Side-chain replacements in a minibinder against a PIN domain protein

The starting design was a helical minibinder of 92 residues, modelled with its first helix lying along a largely nonpolar surface of a PIN domain-containing protein from Chloroflexota. All structures here were predicted, and every change in binding is a computed estimate, not a measurement.

Target sequence: MMTPPRRLVDSGFLYALFDESAPQHHSARQVLDAQQATYFIPEVTLTEAAYLIRRSGGVDASLRFLDALIAFPKTFISILPQDMLRVREIMRSYTSARFDFVDCCIMALAERLEINSICTFDRRDFSIFRPIHIDHFDLLPHHPQGQTS

Starting binder sequence: MDDRDPRSFLKFLLSMGLALSPSYLKAVKEAEKAAEEGDLEGIEKIRQKLLKEAEKKYPGNPEKRERYEAAANFYYQMYKEDVEEELKKRKQ

This is the structural model for those sequences.
Amino acid sequence: MMTPPRRLVDSGFLYALFDESAPQHHSARQVLDAQQATYFIPEVTLTEAAYLIRRSGGVDASLRFLDALIAFPKTFISILPQDMLRVREIMRSYTSARFDFVDCCIMALAERLEINSICTFDRRDFSIFRPIHIDHFDLLPHHPQGQTS
Amino acid sequence: MDDRDPRSFLKFLLSMGLALSPSYLKAVKEAEKAAEEGDLEGIEKIRQKLLKEAEKKYPGNPEKRERYEAAANFYYQMYKEDVEEELKKRKQ
Repeated sequence: MMTPPRRLVDSGFLYALFDESAPQHHSARQVLDAQQATYFIPEVTLTEAAYLIRRSGGVDASLRFLDALIAFPKTFISILPQDMLRVREIMRSYTSARFDFVDCCIMALAERLEINSICTFDRRDFSIFRPIHIDHFDLLPHHPQGQTS
Repeated sequence: MDDRDPRSFLKFLLSMGLALSPSYLKAVKEAEKAAEEGDLEGIEKIRQKLLKEAEKKYPGNPEKRERYEAAANFYYQMYKEDVEEELKKRKQ
């Protein structure tokens, strides 16, 4: 029995899909096109994605992004209070790593939902963190073109 | 449109990114004005203009053409619904 892979998406991946001029656009699109997968988009990533989009393309780009959010109002997953407790535990355990808040939210969500794959171009935090449900995350895309890890 | 399908949202982001060209931005603003005036024919003409533009811009790229057209059809449906709602108010 085969099930589609399950993937969490971060802010940078959303931005890369949106912005045709982003250096990682092609790599992000290839992840989406290469294989059917079930995606999980955390609401906490939308603020940072909106910031990146506004910075890159101004108000018009923000309006295009907002139109997409309005068209798909039920596609996002929320952080639960138990996730916040887990975020606190992660930050305490990894104080020297100085993980970003949104990354910790994704880590906590991945553990609760038992998701093994993260769509991201910021590999540092997700490579350092050791989740409780798997040995390490599978980070997508694998080795993005034009970049070194 | 399945408002609970995250992959469809991600694909729609690709379409919205293409909808930033100067001609597209102008077309969306014109459709908005037509909707405020109740002009269904105007909204449809703008959709057709964008579909023709997709053919001219991406003759050898069906993926980009499809994305461009998806955005055009989205704005058409959205503004058509605005006009239909306004026409209901006028009948009351």

The binder's first helix presented Pro6, Phe9, Leu10 and Leu13 to a patch that included target Leu14, Leu17, Tyr39, Ile41 and Phe65. The following loop and second helix lay near target Asp60 and Arg64, while the fourth helix formed salt bridges with target Glu20 and Arg29. Each design was compared with the baseline, the best sequence up to that point. Replacements always refer to the binder.

The first design combined Phe9Ala and Leu10Ile. Phe9 had nestled among target Ile41, Ala68, Leu69, Phe72 and Phe76, and Leu10 against target Leu17, Leu32, Tyr39 and Ile41. The pair was computed to be strongly unfavorable, and no reliable complex emerged. Removing the ring probably left a cavity, although the altered branching at position 10 may also have mattered.

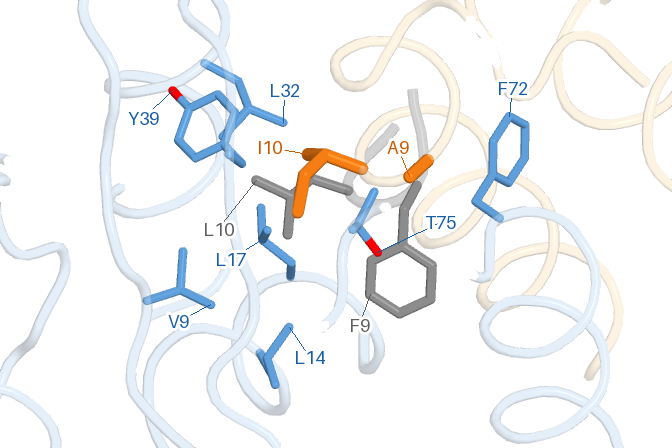
Phe9Ala and Leu10Ile near target Leu17, Tyr39 and Phe72, with old side chains gray, new ones orange and target residues blue. Only one of the repeated predictions is pictured each time, with dashes for its possible hydrogen bonds; a bond that most other predictions lack is treated as absent in the text.

Arg7Gln was next paired with Phe12Ile. Arg7 had touched target Leu32 and Tyr39, hydrogen bonding to the backbone of the former, and Phe12 had met target Ala68 and Phe72. The computed effect was essentially neutral, so the baseline stood. Gln7 retained only target Tyr39 and Ile12 only target Phe72, suggesting that the lost contacts were dispensable.

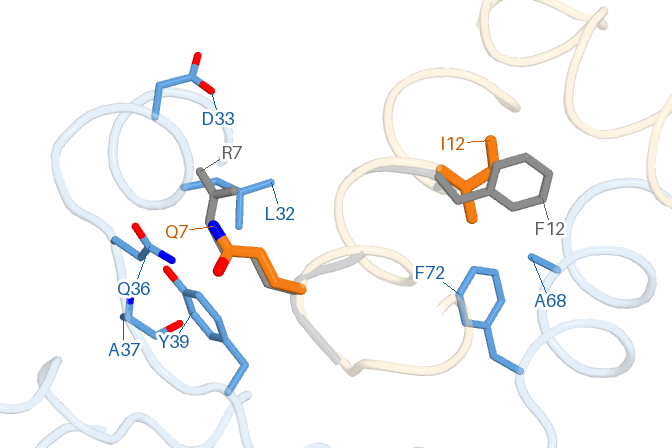
Arg7Gln and Phe12Ile with target Leu32, Tyr39, Ala68 and Phe72.

Arg4His and Pro6Asn altered the binder's N-terminal end, where Arg4 had leaned on target Lys74 and Pro6 on target Tyr39, Ile41 and Thr75. This design was computed to be unfavorable. His4 found no stable partner, and Asn6 hydrogen bonded to the backbone of target Tyr39 and Thr75 but left Ile41. Those bonds may not have repaid the loss of a rigid, nonpolar ring.

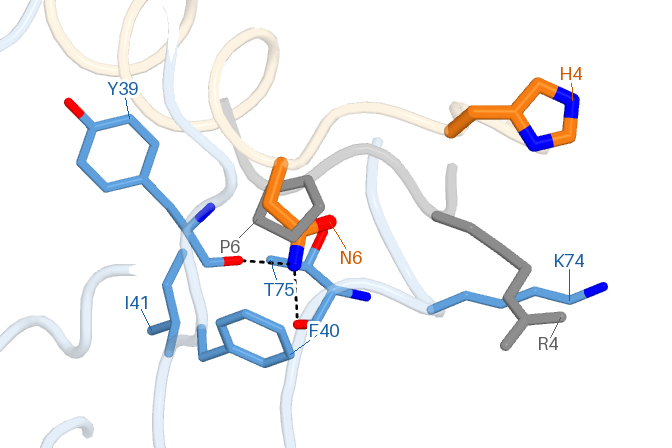
Pro6Asn and Arg4His beside target Tyr39, Ile41, Lys74 and Thr75.

Leu14Ile was made alone, at a position resting on target Leu17 and Arg29. It was computed to be favorable and entered the baseline. Isoleucine kept both partners, while binder Phe9 gained target Thr75 and binder Arg67 no longer sat close to the like-charged target Arg29. Branching nearer the backbone may have seated the helix better, but the contacts gave no clear explanation.

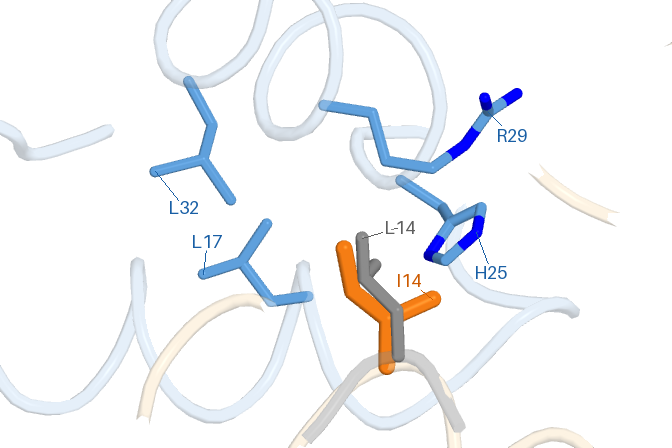
Leu14Ile with target Leu17, His25, Arg29 and Leu32.

Another design carried Arg4Ser, Arg7Phe, Phe12Ala and Tyr58Phe. The arginines had the partners already described, Phe12 now reached target Ala68, Ala71 and Phe72, and Tyr58, in a loop, hydrogen bonded to target Glu20. Together the replacements were computed to be unfavorable. Ser4 and Phe7 preserved the packing partners, but Ala12 touched only target Phe72, and the hydrogen bonds from positions 7 and 58 disappeared. No single loss could be blamed.

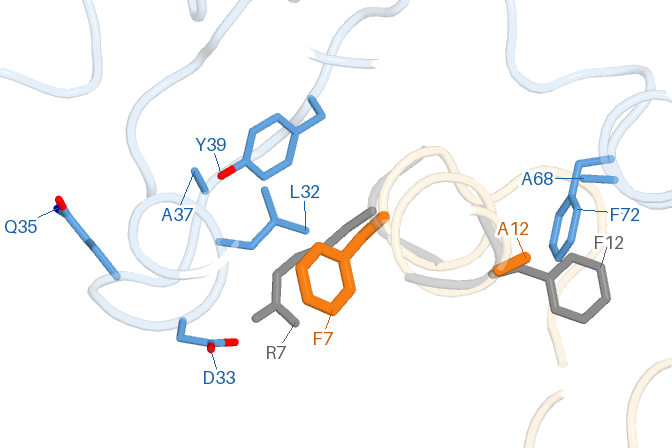
Arg7Phe and Phe12Ala near target Leu32, Tyr39, Ala68 and Phe72.

Leu13Ile and Tyr24Phe followed. Leu13 had contacted target Leu14, Phe18 and Phe65, whereas Tyr24, in the second helix, only grazed target Arg64. The computed result was unfavorable. Ile13 exchanged target Phe18 for Leu17, Phe24 made no lasting contact, and binder Ala19 lost a backbone hydrogen bond to target Arg64. These rearrangements did not identify a cause.

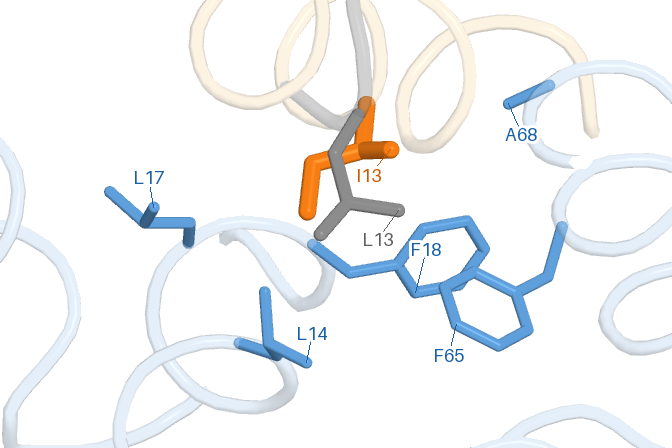
Leu13Ile among target Leu14, Leu17, Phe18 and Phe65.

Arg4His, Pro6Thr, Ala19Lys and Tyr75Trp were then combined. Arg4 and Pro6 had held their original contacts, the Ala19 backbone had bonded to target Arg64, and Tyr75 had touched that arginine while hydrogen bonding to target Asp67. The set was computed to be highly unfavorable, with no dependable binding arrangement. Possible causes included losing the proline, placing lysine near a positive charge and removing the tyrosine hydroxyl.

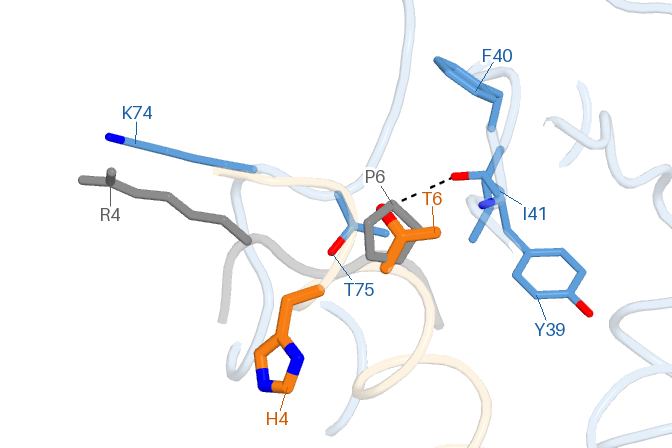
Pro6Thr and Arg4His with target Tyr39, Ile41, Lys74 and Thr75.

Leu13Ile and Tyr24Phe returned alongside Arg7Leu and Leu20Asn. Positions 7, 13 and 24 began with the contacts given above, and Leu20 had lain against target Phe18, Asp60, Ala61 and Arg64. This combination was computed to be favorable, and all four replacements joined the baseline. Leu7 covered target Leu32 and Tyr39, Ile13 met target Leu17, Phe18 and Phe65, and Phe24 remained without a steady partner. Asn20 hydrogen bonded to the backbone of target Ala61. The difference from the earlier pair thus came from Leu7, Asn20 or both, perhaps because leucine suited a nonpolar surface and asparagine a polar edge.

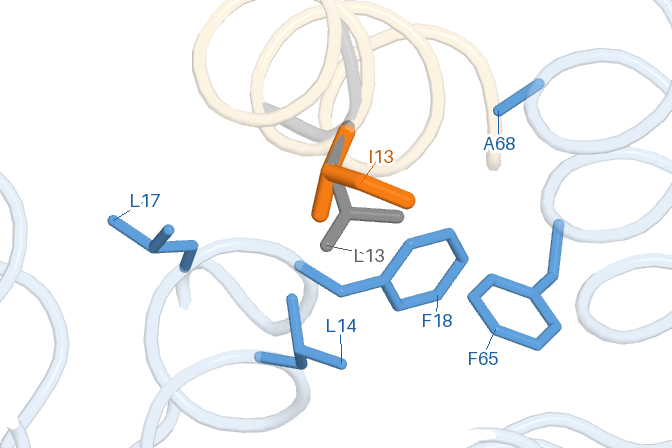
Leu13Ile beside target Leu14, Leu17, Phe18 and Phe65.

Met16Leu changed a first-helix residue that lay against target Arg64. Though conservative, it was computed to be strongly unfavorable. Leu16 kept that contact and added target Ala68, but binder Asn20 lost target Arg64 and binder Ile13 lost target Phe18. A branched side chain may have fitted less easily than flexible methionine, displacing its neighbors.

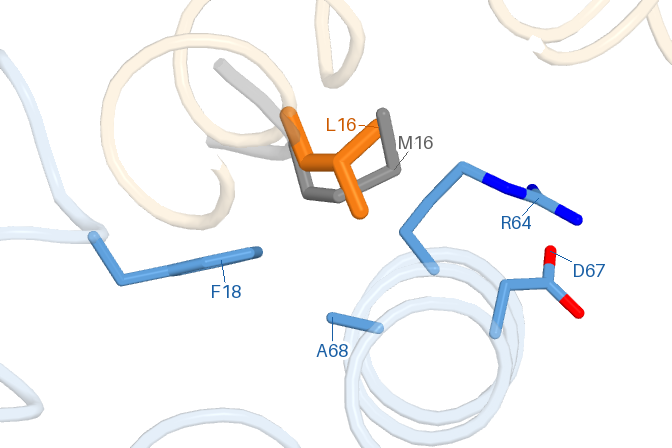
Met16Leu with target Phe18, Arg64, Asp67 and Ala68.

Phe12Ile was next coupled with Leu25Asn. Phe12 had touched target Ala68 and Phe72, and Leu25, in the second helix, target Asp60 and Arg64. The design was computed to be favorable and became the baseline. Ile12 kept only target Phe72, while Asn25 hydrogen bonded to both charged residues and binder Phe24 settled against target Arg64. Binder Asn20 lost its backbone bond to the target. An amide can both donate and accept hydrogen bonds, which plausibly suited the opposite charges facing position 25.

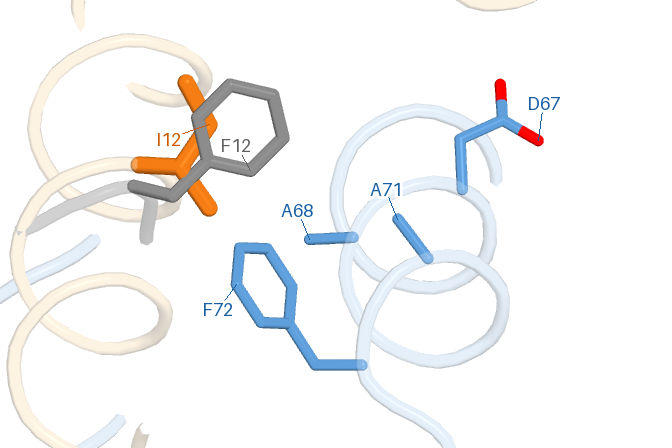
Phe12Ile near target Ala68, Ala71 and Phe72.

Arg4Lys, Ile13Thr, Phe24Leu and Phe74Met were introduced together. Arg4 had touched target Lys74 and bonded to the backbone of target Thr75, and Ile13 had met target Leu14 and Phe65. Phe24 had rested on target Arg64, and Phe74 on target Asp67 and Ala71. Computation found the set very unfavorable and gave no trustworthy complex. A hydroxyl in the nonpolar site at position 13 was one likely cost, and the removal of two aromatic rings another.

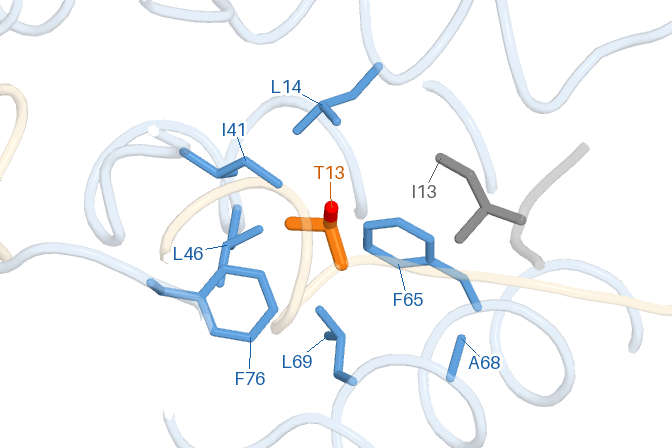
Ile13Thr, laid onto the baseline's pose, among target Leu14, Ile41, Phe65 and Leu69.

Ile14Leu was paired with Ala31Leu. Ile14 had contacted target Leu17 and Arg29, while Ala31, in the second helix, had no regular partner on the target. The pair was computed to be markedly unfavorable. Both positions kept the same contact pattern, yet binder Asn20 and Phe24 parted from target Arg64. Either replacement might have shifted the helices.

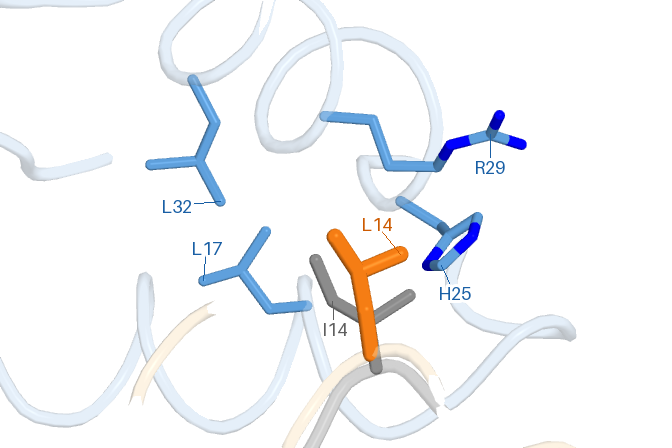
Ile14Leu with target Leu17, His25, Arg29 and Leu32.

Ile14Leu was also combined with Leu7Gln, where Leu7 had by then touched only target Tyr39. This too was computed to be strongly unfavorable. Gln7 kept that contact and bonded to the backbone of target Ala37, and Leu14 retained the isoleucine's partners, but binder Asn20 and Phe24 again left target Arg64. The shared pattern, together with the earlier single replacement, pointed to a preference for isoleucine at position 14.

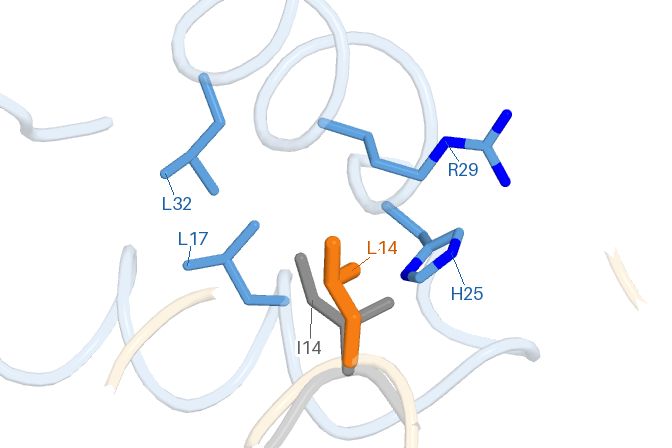
Ile14Leu beside target Leu17, Arg29 and Leu32.

Met16Glu placed a negative charge where methionine had packed against target Arg64. The computed effect was severely unfavorable, and the complex could not be modelled with confidence. A salt bridge was conceivable, but the cost of stripping water from a carboxylate may have outweighed it. With the leucine result, this suggested a need for a side chain both nonpolar and unbranched.

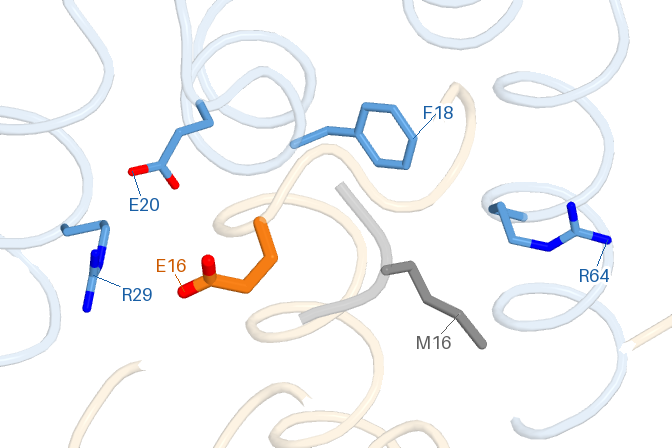
Met16Glu, laid onto the baseline's pose, with target Phe18, Glu20, Arg29 and Arg64.

Asp3Gln and Leu10Met replaced a loop residue touching target Lys74 and the leucine set against target Leu17, Leu32, Tyr39 and Ile41. They were computed to be very unfavorable. Gln3 only brushed target Phe72. Met10 reached target Val9, Phe13 and Leu14 but gave up Ile41, and binder Pro6 lost target Ile41 and Thr75. The longer side chain may have unseated the start of the helix, though removing the aspartate could also have contributed.

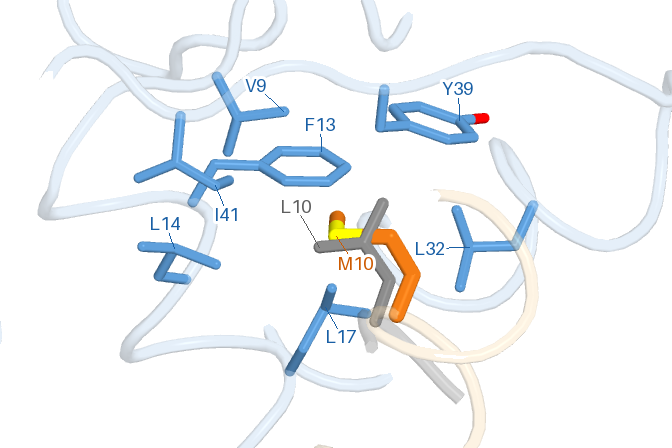
Leu10Met among target Val9, Phe13, Leu14, Leu17 and Ile41.

Asn25Leu restored the original residue where asparagine had hydrogen bonded to target Asp60 and Arg64. On its own it was computed to be unfavorable. Leucine touched both residues without bonding to either, and binder Phe24 lost target Arg64. This isolated the predicted benefit of Asn25, most likely arising from its hydrogen bonds.

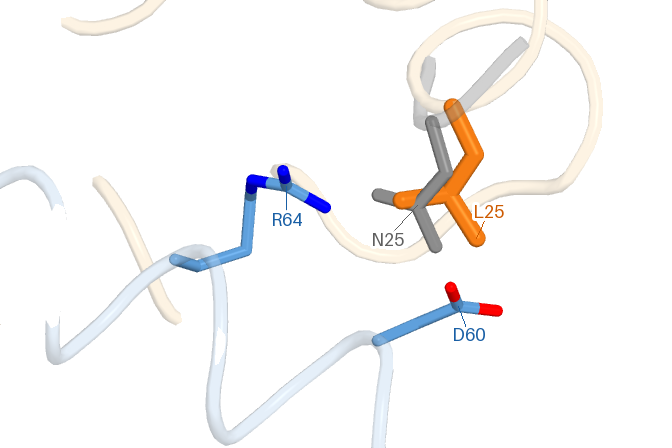
Asn25Leu with target Asp60 and Arg64.

The best design overall carried Arg7Leu, Phe12Ile, Leu13Ile, Leu14Ile, Leu20Asn, Tyr24Phe and Leu25Asn. Its interface was modelled with confidence, and its computed binding was far more favorable than that of the start.

Final binder sequence: MDDRDPLSFLKIIISMGLANSPSFNKAVKEAEKAAEEGDLEGIEKIRQKLLKEAEKKYPGNPEKRERYEAAANFYYQMYKEDVEEELKKRKQ

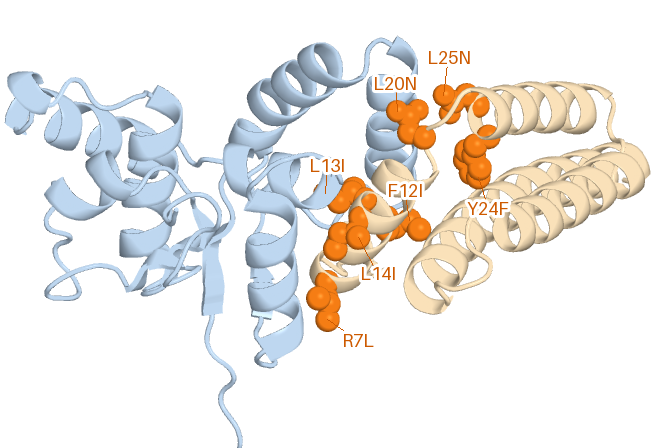
The final complex, with the target pale blue, the binder pale orange and side chains differing from the start as orange spheres.

For this target, the predictions favored a first helix with closely fitted nonpolar side chains. Binder Pro6, Phe9, Leu10 and Ile13 covered the central patch, although these positions were only varied in combination. Single replacements supported isoleucine at position 14 and methionine at 16, while position 12 did not need an aromatic ring. Around target Asp60 and Arg64, the predictions favored asparagine at binder position 25, with Asn20 and Phe24 alongside. The fourth helix supplied salt bridges to target Glu20 and Arg29 and a hydrogen bond from binder Tyr75 to target Asp67, none tested in isolation. The predictions argued against branching or charge at position 16 and leucine at 14 or 25, and less directly against small or polar residues in the central patch.